The target is an HTH marR-type domain-containing protein from Desulfovibrio desulfuricans.

Target sequence: MSTSRKYADGEALHTLFRQVFALQSALAVTMDEVHEKAGLGTPQVKVMDLLQRHGTATVPEIAGGLSVSRQFVQTVCNGLEAKGLIAFSDNPRHVRSRLASLTASGQKVFASFRQAEAAFIESKLQHFDSVEVAEATALLCNLCSCMECLRRKKSSR

Starting binder sequence: NEALEIAQREYRYLSRQANQVFWLLMALDDDDDDEDEVKRLIKLYKYYEEMKEIIARLIRKLQQ

The two are predicted to dock like this:
């Protein structure tokens, strides 16, 4: 085995990607209880997370960020609005594109959800080295950026 | 109790179904060939979410 190899080959990267898919599946099953207690489904959490990060967004912007149709995003947002977790306001830049944002209740519910999520993960997954976790996080973020760049390059062709 | 456990299992099942519909919607192309399927999946998502609300009310009642 060579100890001087600088870069992973395609087989090693493919092995990593298979583990990412396996982990995603396992997390989805593991987190059912946290989602149930919060009364939030995955699409609702993704919309609320986007709004927390950006402050406000239009339905088209949310749809672009989640890679789903505007009609579906409107459906998710209507449900969140009915629960009092988001609100729409007028958009001074575009009269037909209203801005969604978290309400005070929505901010509180989402913060509680994030806290419960982190606490549940910590209670089940102990003794992971913090340096290894940080390095893996950085690697995955870099890979995500590369995949996004490849997707944009393909679309512009 | 047994009724509470059954209701919680049904809620989790409906949640998984709604999430699967969401993943299918993420995979669909926006062209004309997919428009009817998108509408169908949105109706199905609404159905699962409505059923979840009914079960959630039952769970709350069973927990008092």

All structures here are computed, and the effect of each edit is inferred from those predictions rather than measured.

## Mutant 1: D31N and E50K

D31N with E50K is predicted to leave binding essentially unchanged, and the starting design remains the parent sequence. Binder position 31 lies in the loop between the two helices, and position 50 in helix 2. Neither holds a steady target contact before or after, which may explain why their charges can change.

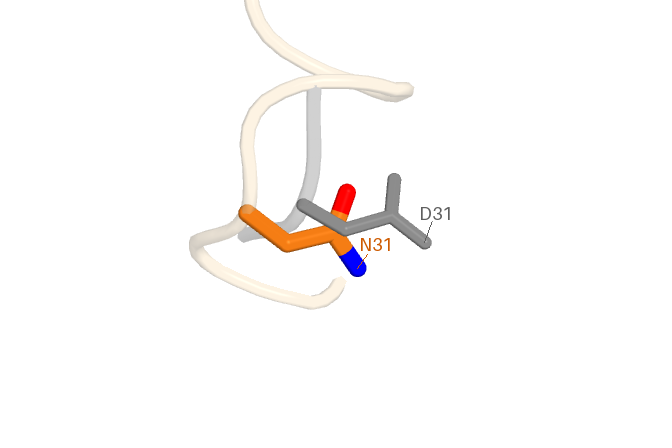
Position 31 carries D31N with no target residue near enough to draw; in close-ups, old side chains are gray, new ones orange and target residues blue. In every panel, a dashed line is a polar contact in that particular model; the description keeps to bonds found in a majority of the models.

## Mutant 2: Y11L and I42F

Combining Y11L and I42F is predicted to impair binding severely, and both are discarded. In the parent sequence, Tyr11 of helix 1 rests against target Glu36, while Ile42 of helix 2 fits against target Gln71, Phe72 and Thr75. The mutant has no reliable modelled placement, so lost packing at 11 and crowding at 42 are only possible explanations.

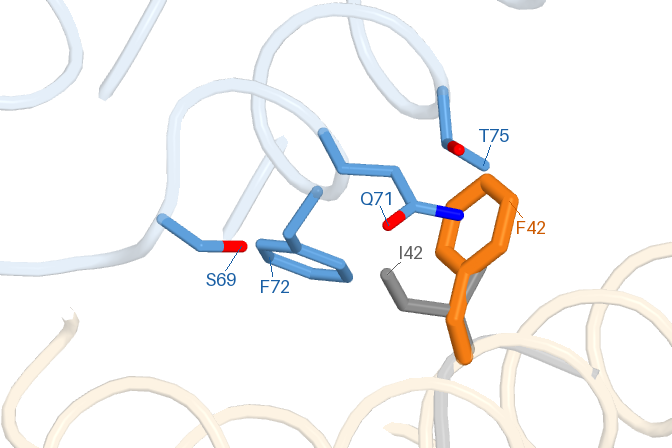
I42F is superimposed on the earlier pose, beside target Ser69, Gln71, Phe72 and Thr75.

## Mutant 3: L14N and D29G

The L14N, D29G mutant is expected to be a stronger binder and becomes the parent sequence. Position 14, in helix 1, has no steady target contact with either side chain. In the loop, Asp29 has none either, whereas Gly29 grazes target Ser67, Val68 and Ser69. Glycine's flexibility may let the loop settle closer, although neither edit is tested alone.

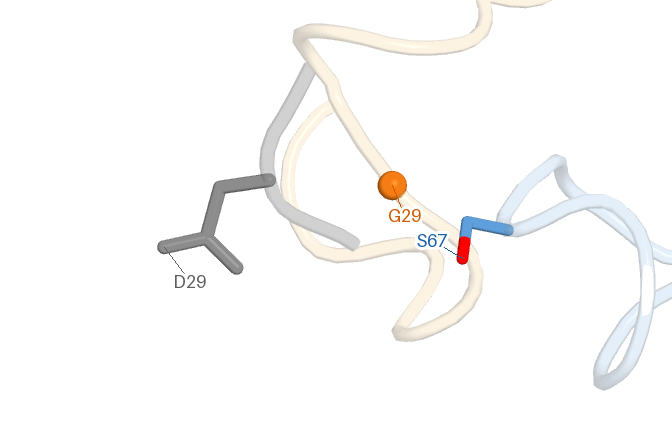
D29G is shown near target Ser67, with the old binder superimposed on the new pose.

## Mutant 4: R16M and L25A

R16M and L25A, both in helix 1, have little net effect on predicted binding and are not retained. Met16 gives up the arginine's salt bridge to target Asp32, while Ala25 still packs against target Phe72. New packing by binder Asn19, Val21 and Asp30, on target Thr42, Phe72 and Ser67 respectively, may offset the lost charge pair.

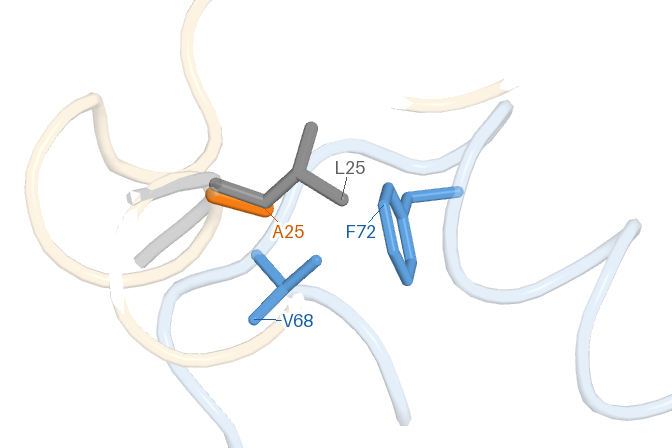
L25A is shown beside target Val68 and Phe72.

## Mutant 5: N19L and F22V

With N19L and F22V, the design is expected to be a much weaker binder, so the parent sequence stands. In helix 1, Asn19 hydrogen-bonds to target Thr42, including its backbone, and Phe22 lies against target Thr42, Pro43, Lys46, Val68 and Phe72. Leucine cannot form those side-chain bonds, and valine fills far less space. Either could explain why no dependable pose emerges.

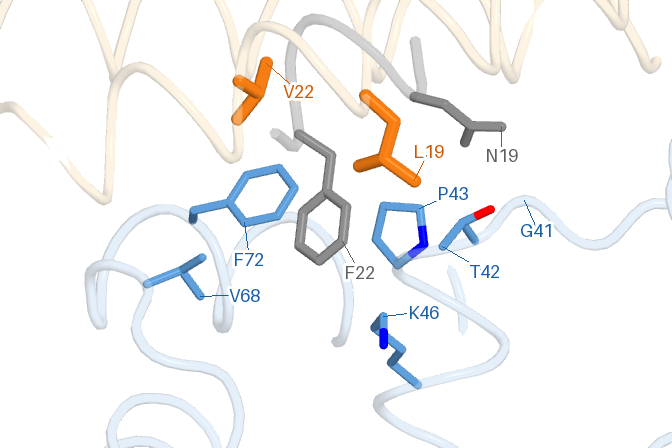
F22V and N19L are overlaid on the earlier pose, among target Gly41, Thr42, Pro43, Lys46, Val68 and Phe72.

## Mutant 6: W23R and M26Q

Together, W23R and M26Q are predicted to improve binding, and both enter the parent sequence. Late in helix 1, Arg23 only brushes target Gln24, where tryptophan had packed. Gln26 keeps methionine's contact with target Val68 and adds a hydrogen bond to the backbone of target Leu66, while binder Asp30 gains packing on target Ser69. An amide that satisfies the target backbone plausibly helps, but the credit cannot be divided.

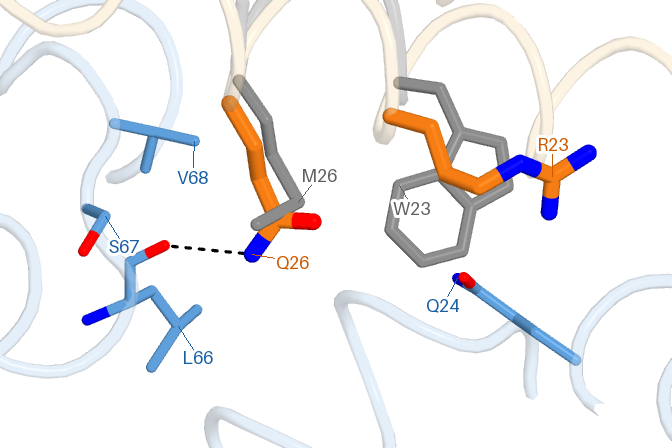
M26Q and W23R appear with target Gln24, Leu66, Ser67 and Val68.

## Mutant 7: R12K and F22W

The helix 1 edits R12K and F22W are predicted to impair binding and are dropped. Lys12 touches target Glu36 without arginine's salt bridge, and the larger Trp22 loses contact with target Lys46. Binder Asn19 and Arg23 gain polar interactions with target Asp32, but binder Gln26 loses its backbone hydrogen bond, and binder Asp30 and Tyr45 lose packing. These scattered changes suggest a shifted fit.

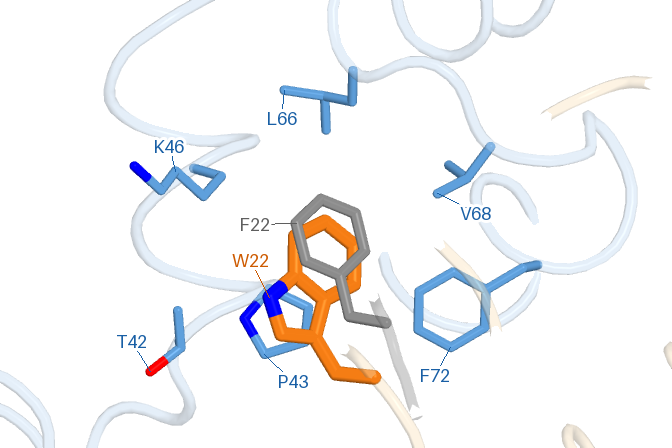
F22W is drawn among target Thr42, Pro43, Lys46, Leu66, Val68 and Phe72.

## Mutant 8: R12Q and V38R

R12Q with V38R is expected to give a weaker binder, and neither is kept. Neutral Gln12 forfeits the salt bridge and hardly reaches target Glu36. In helix 2, Val38 skims target Ser69, and Arg38 adds only a glancing contact with target Gln71. The missing charge pair is the likelier cause.

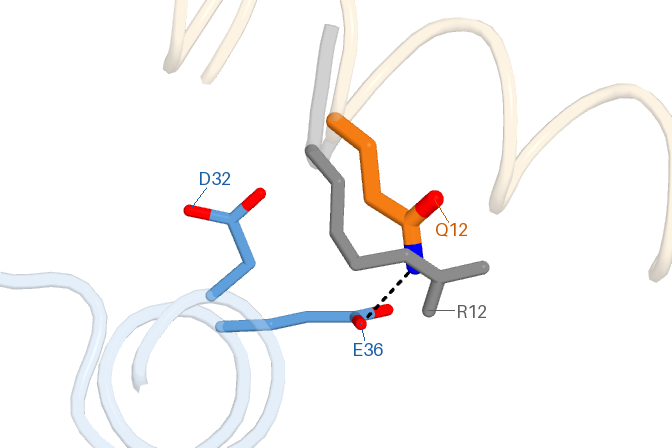
R12Q is shown near target Asp32 and Glu36.

## Mutant 9: G29D and I42P

Introducing G29D and I42P is predicted to impair binding greatly, and the mutant is set aside. It cannot be placed on the target with confidence. G29D restores the starting loop residue, which was compatible with a modelled complex. Suspicion therefore falls mainly on proline, which may distort helix 2 where Ile42 meets target Gln71, Phe72 and Thr75.

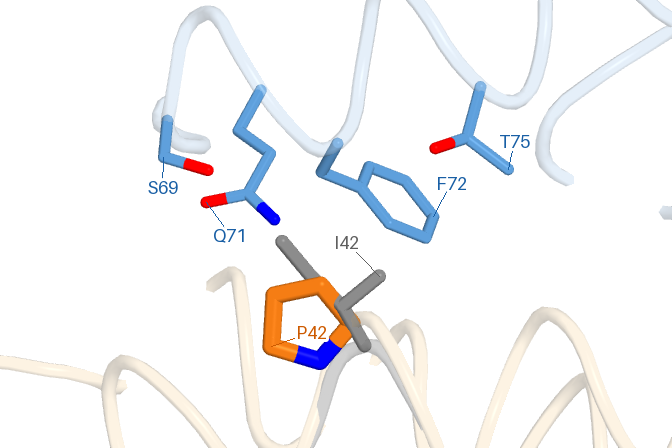
I42P is shown with target Ser69, Gln71, Phe72 and Thr75.

## Mutant 10: I42R and E53Y

A far weaker binder is expected from I42R and E53Y, which are not carried forward. Arg42 retains target Gln71 and Phe72 but loses Thr75. Further along helix 2, Tyr53 abandons the glutamate's salt bridge to target Lys83, and binder Asp30 also leaves target Ser69. A long, charged side chain probably replaces compact isoleucine poorly, with the lost salt bridge perhaps adding to the cost.

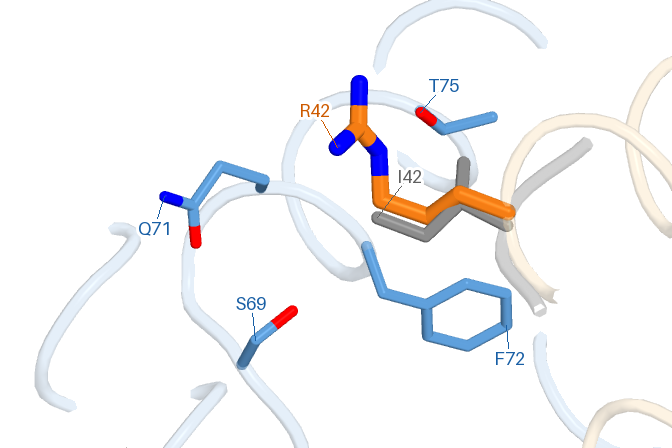
I42R is drawn beside target Ser69, Gln71, Phe72 and Thr75.

## Mutant 11: R12Y and I42D

R12Y plus I42D is predicted to impair binding, leaving the parent sequence in place. Tyr12 packs on target Glu36 but offers no positive charge. Asp42 hydrogen-bonds to target Thr75 while losing Gln71 and Phe72, and binder Glu49 loses its hydrogen bond to target Gln44. The new polar contact apparently does not repay these losses.

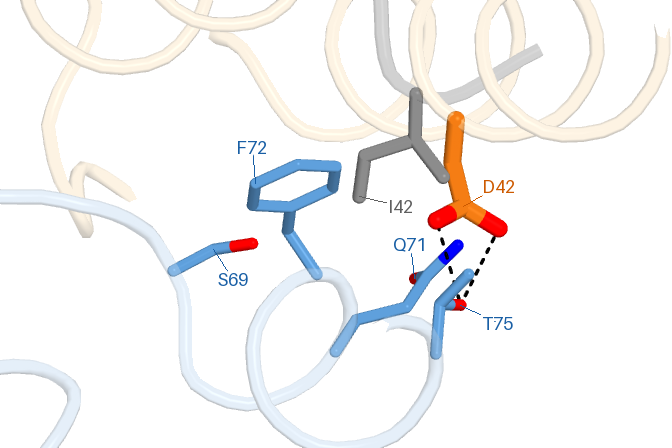
I42D appears next to target Ser69, Gln71, Phe72 and Thr75.

## Mutant 12: Y11N and E49H

The Y11N, E49H mutant is expected to be a weaker binder and is not adopted. Asn11 trades ring packing for a hydrogen bond to target Glu36, and binder Arg12 loses its salt bridge there. In helix 2, His49 fails to keep the hydrogen bond to target Gln44, while binder Tyr45 loses target Thr75 and Val76. Both helices thus seem less well seated.

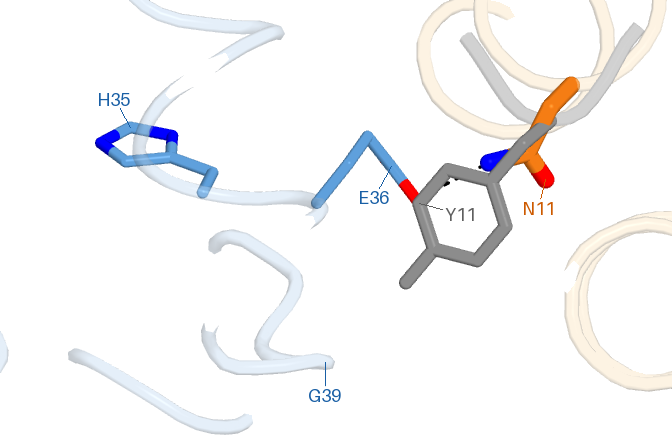
Y11N is shown with target His35, Glu36 and Gly39.

## Mutant 13: R12H and E53Q

R12H and E53Q are predicted to impair binding, and both are discarded. His12 packs against and hydrogen-bonds to target Glu36, while Gln53 scarcely touches target Lys83. Each replaces a salt-bridging residue with a largely or wholly neutral one, suggesting that charge matters at one or both sites.

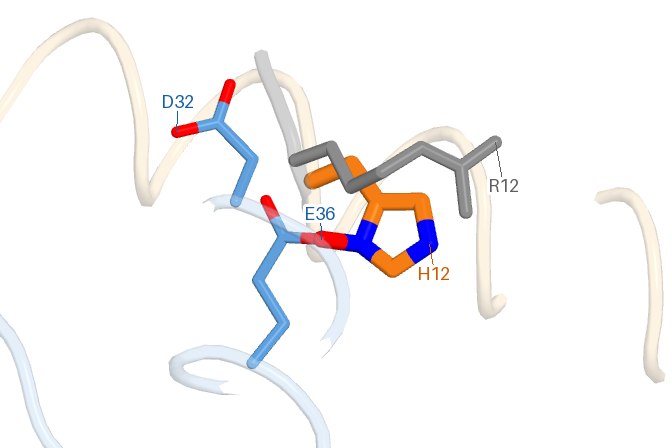
R12H is drawn near target Asp32 and Glu36.

## Mutant 14: L25Q and I42W

Pairing L25Q with I42W is expected to yield a much weaker binder, so the parent sequence is unchanged. Gln25 keeps target Phe72 and adds Val68. Trp42 packs on target Gln71 and Phe72 and hydrogen-bonds to the Gln71 backbone and Thr75. Binder Arg16, Asn19 and Val21 also gain contacts, but binder Tyr11 and Arg12 lose their interactions with target Glu36, and Phe22 loses target Thr42. The bulky indole may displace the binder despite its local gains.

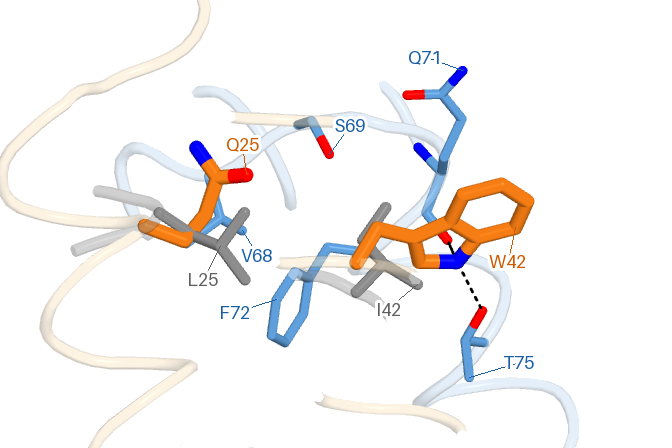
I42W and L25Q are shown among target Val68, Ser69, Gln71, Phe72 and Thr75.

## Mutant 15: F22Y and K52M

F22Y with K52M is predicted to impair binding and is not retained. Tyr22, like tryptophan earlier, loses target Lys46, and Met52 in helix 2 gives up a marginal contact with target Gly41. Binder Asn19 loses its bond to the target Thr42 backbone, and binder Tyr45 loses target Val76. Even an added hydroxyl may be too much for this site.

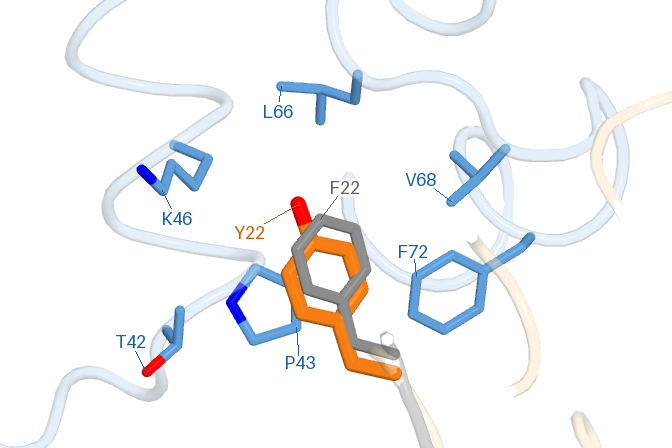
F22Y appears among target Thr42, Pro43, Lys46, Leu66, Val68 and Phe72.

## Mutant 16: I42L and E53Q

A weaker binder is expected from I42L and E53Q, and neither is kept. Leu42 preserves isoleucine's contacts with target Gln71, Phe72 and Thr75, but Gln53 no longer engages target Lys83. The salt bridge from binder Arg12 and the packing of binder Asp30 also disappear. Lost charge pairing could suffice, so leucine's own effect is unresolved.

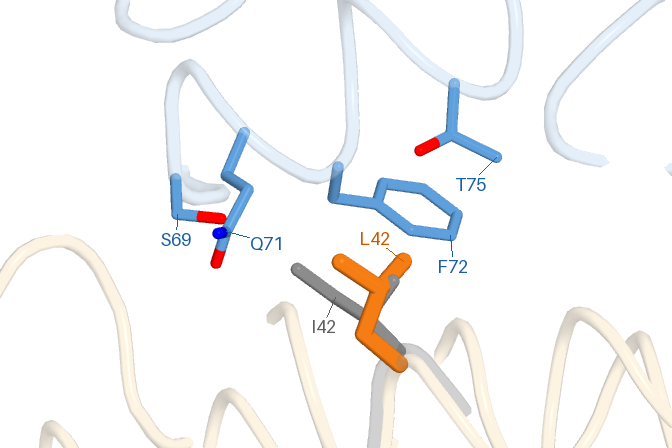
I42L is shown beside target Ser69, Gln71, Phe72 and Thr75.

## Mutant 17: Y11F and E49D

Y11F and E49D are predicted to impair binding and are dropped. Phe11 still packs on target Glu36, whereas the shorter Asp49 loses the hydrogen bond to target Gln44. Binder Tyr45 again loses target Thr75 and Val76, as with histidine at 49, suggesting that glutamate's reach helps seat helix 2.

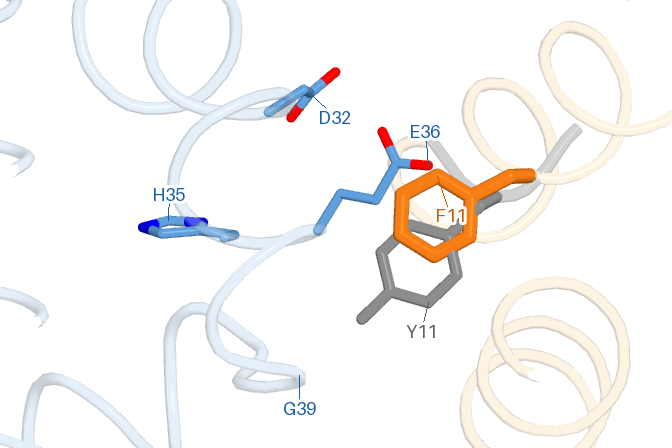
Y11F is drawn with target Asp32, His35, Glu36 and Gly39.

## Mutant 18: S15D and L25A

S15D with L25A is predicted to improve binding, and both edits are adopted. In helix 1, Ser15 has no steady contact, while Asp15 approaches the like-charged target Asp32, normally an unfavorable arrangement. Ala25 stays on target Phe72, joined by binder Val21 as in mutant 4. Binder Arg12 gains target Glu33, although binder Phe22 loses target Thr42 and Gln26 loses target Val68. Alanine may permit a closer approach, but it gave no net gain alongside R16M, and the contacts do not fully explain this result.

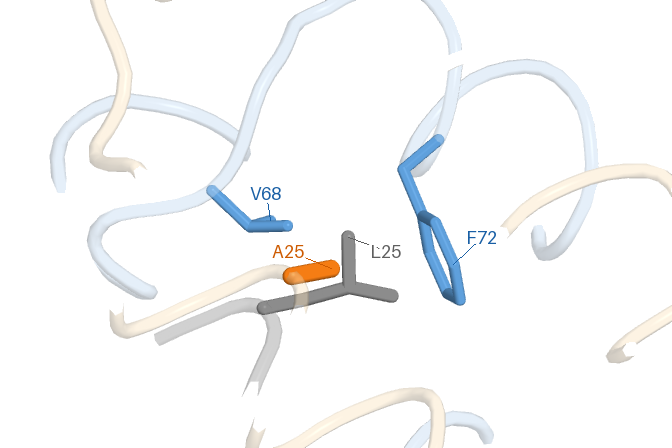
L25A is shown next to target Val68 and Phe72.

## Final design and target preferences

Mutant 18 is the best design overall. It carries L14N, S15D, W23R, L25A, M26Q and D29G, has a confidently modelled interface, and is expected to be a much stronger binder than the starting design.

Final binder sequence: NEALEIAQREYRYNDRQANQVFRLAQALGDDDDDEDEVKRLIKLYKYYEEMKEIIARLIRKLQQ

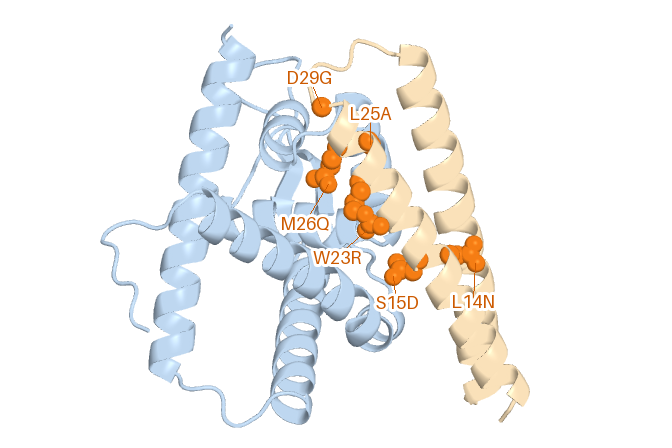
The final complex shows the target in pale blue, the binder in pale orange and side chains that differ from the start as orange spheres.

Because all edits came in pairs, preferences at single positions are inferences. The predictions favor a hydrophobic center around target Pro43, Val68, Phe72, Thr75 and Val76, covered by phenylalanine at binder position 22, compact isoleucine at 42 and tyrosine at 45. Binder Val21 and a small Ala25 complete the packing on target Phe72.

Around this center, the predictions favor binder Tyr11 and Arg12 against target Glu36, and hydrogen bonds from binder Asn19 to target Thr42, Gln26 to the Leu66 backbone and Glu49 to Gln44. Glycine appears to suit loop position 29. Binder Arg16 pairs with target Asp32 but seems more replaceable than Arg12. Mutants replacing binder Glu53 all fare worse, although its salt bridge to target Lys83 is not evident in the final model.

The predictions argue against resizing Phe22, placing aromatic, charged or proline residues at 42, shortening Glu49 or replacing Arg12, even with lysine. They also disfavor new hydrogen bonds that come at the expense of the central packing or the salt bridge to target Glu36.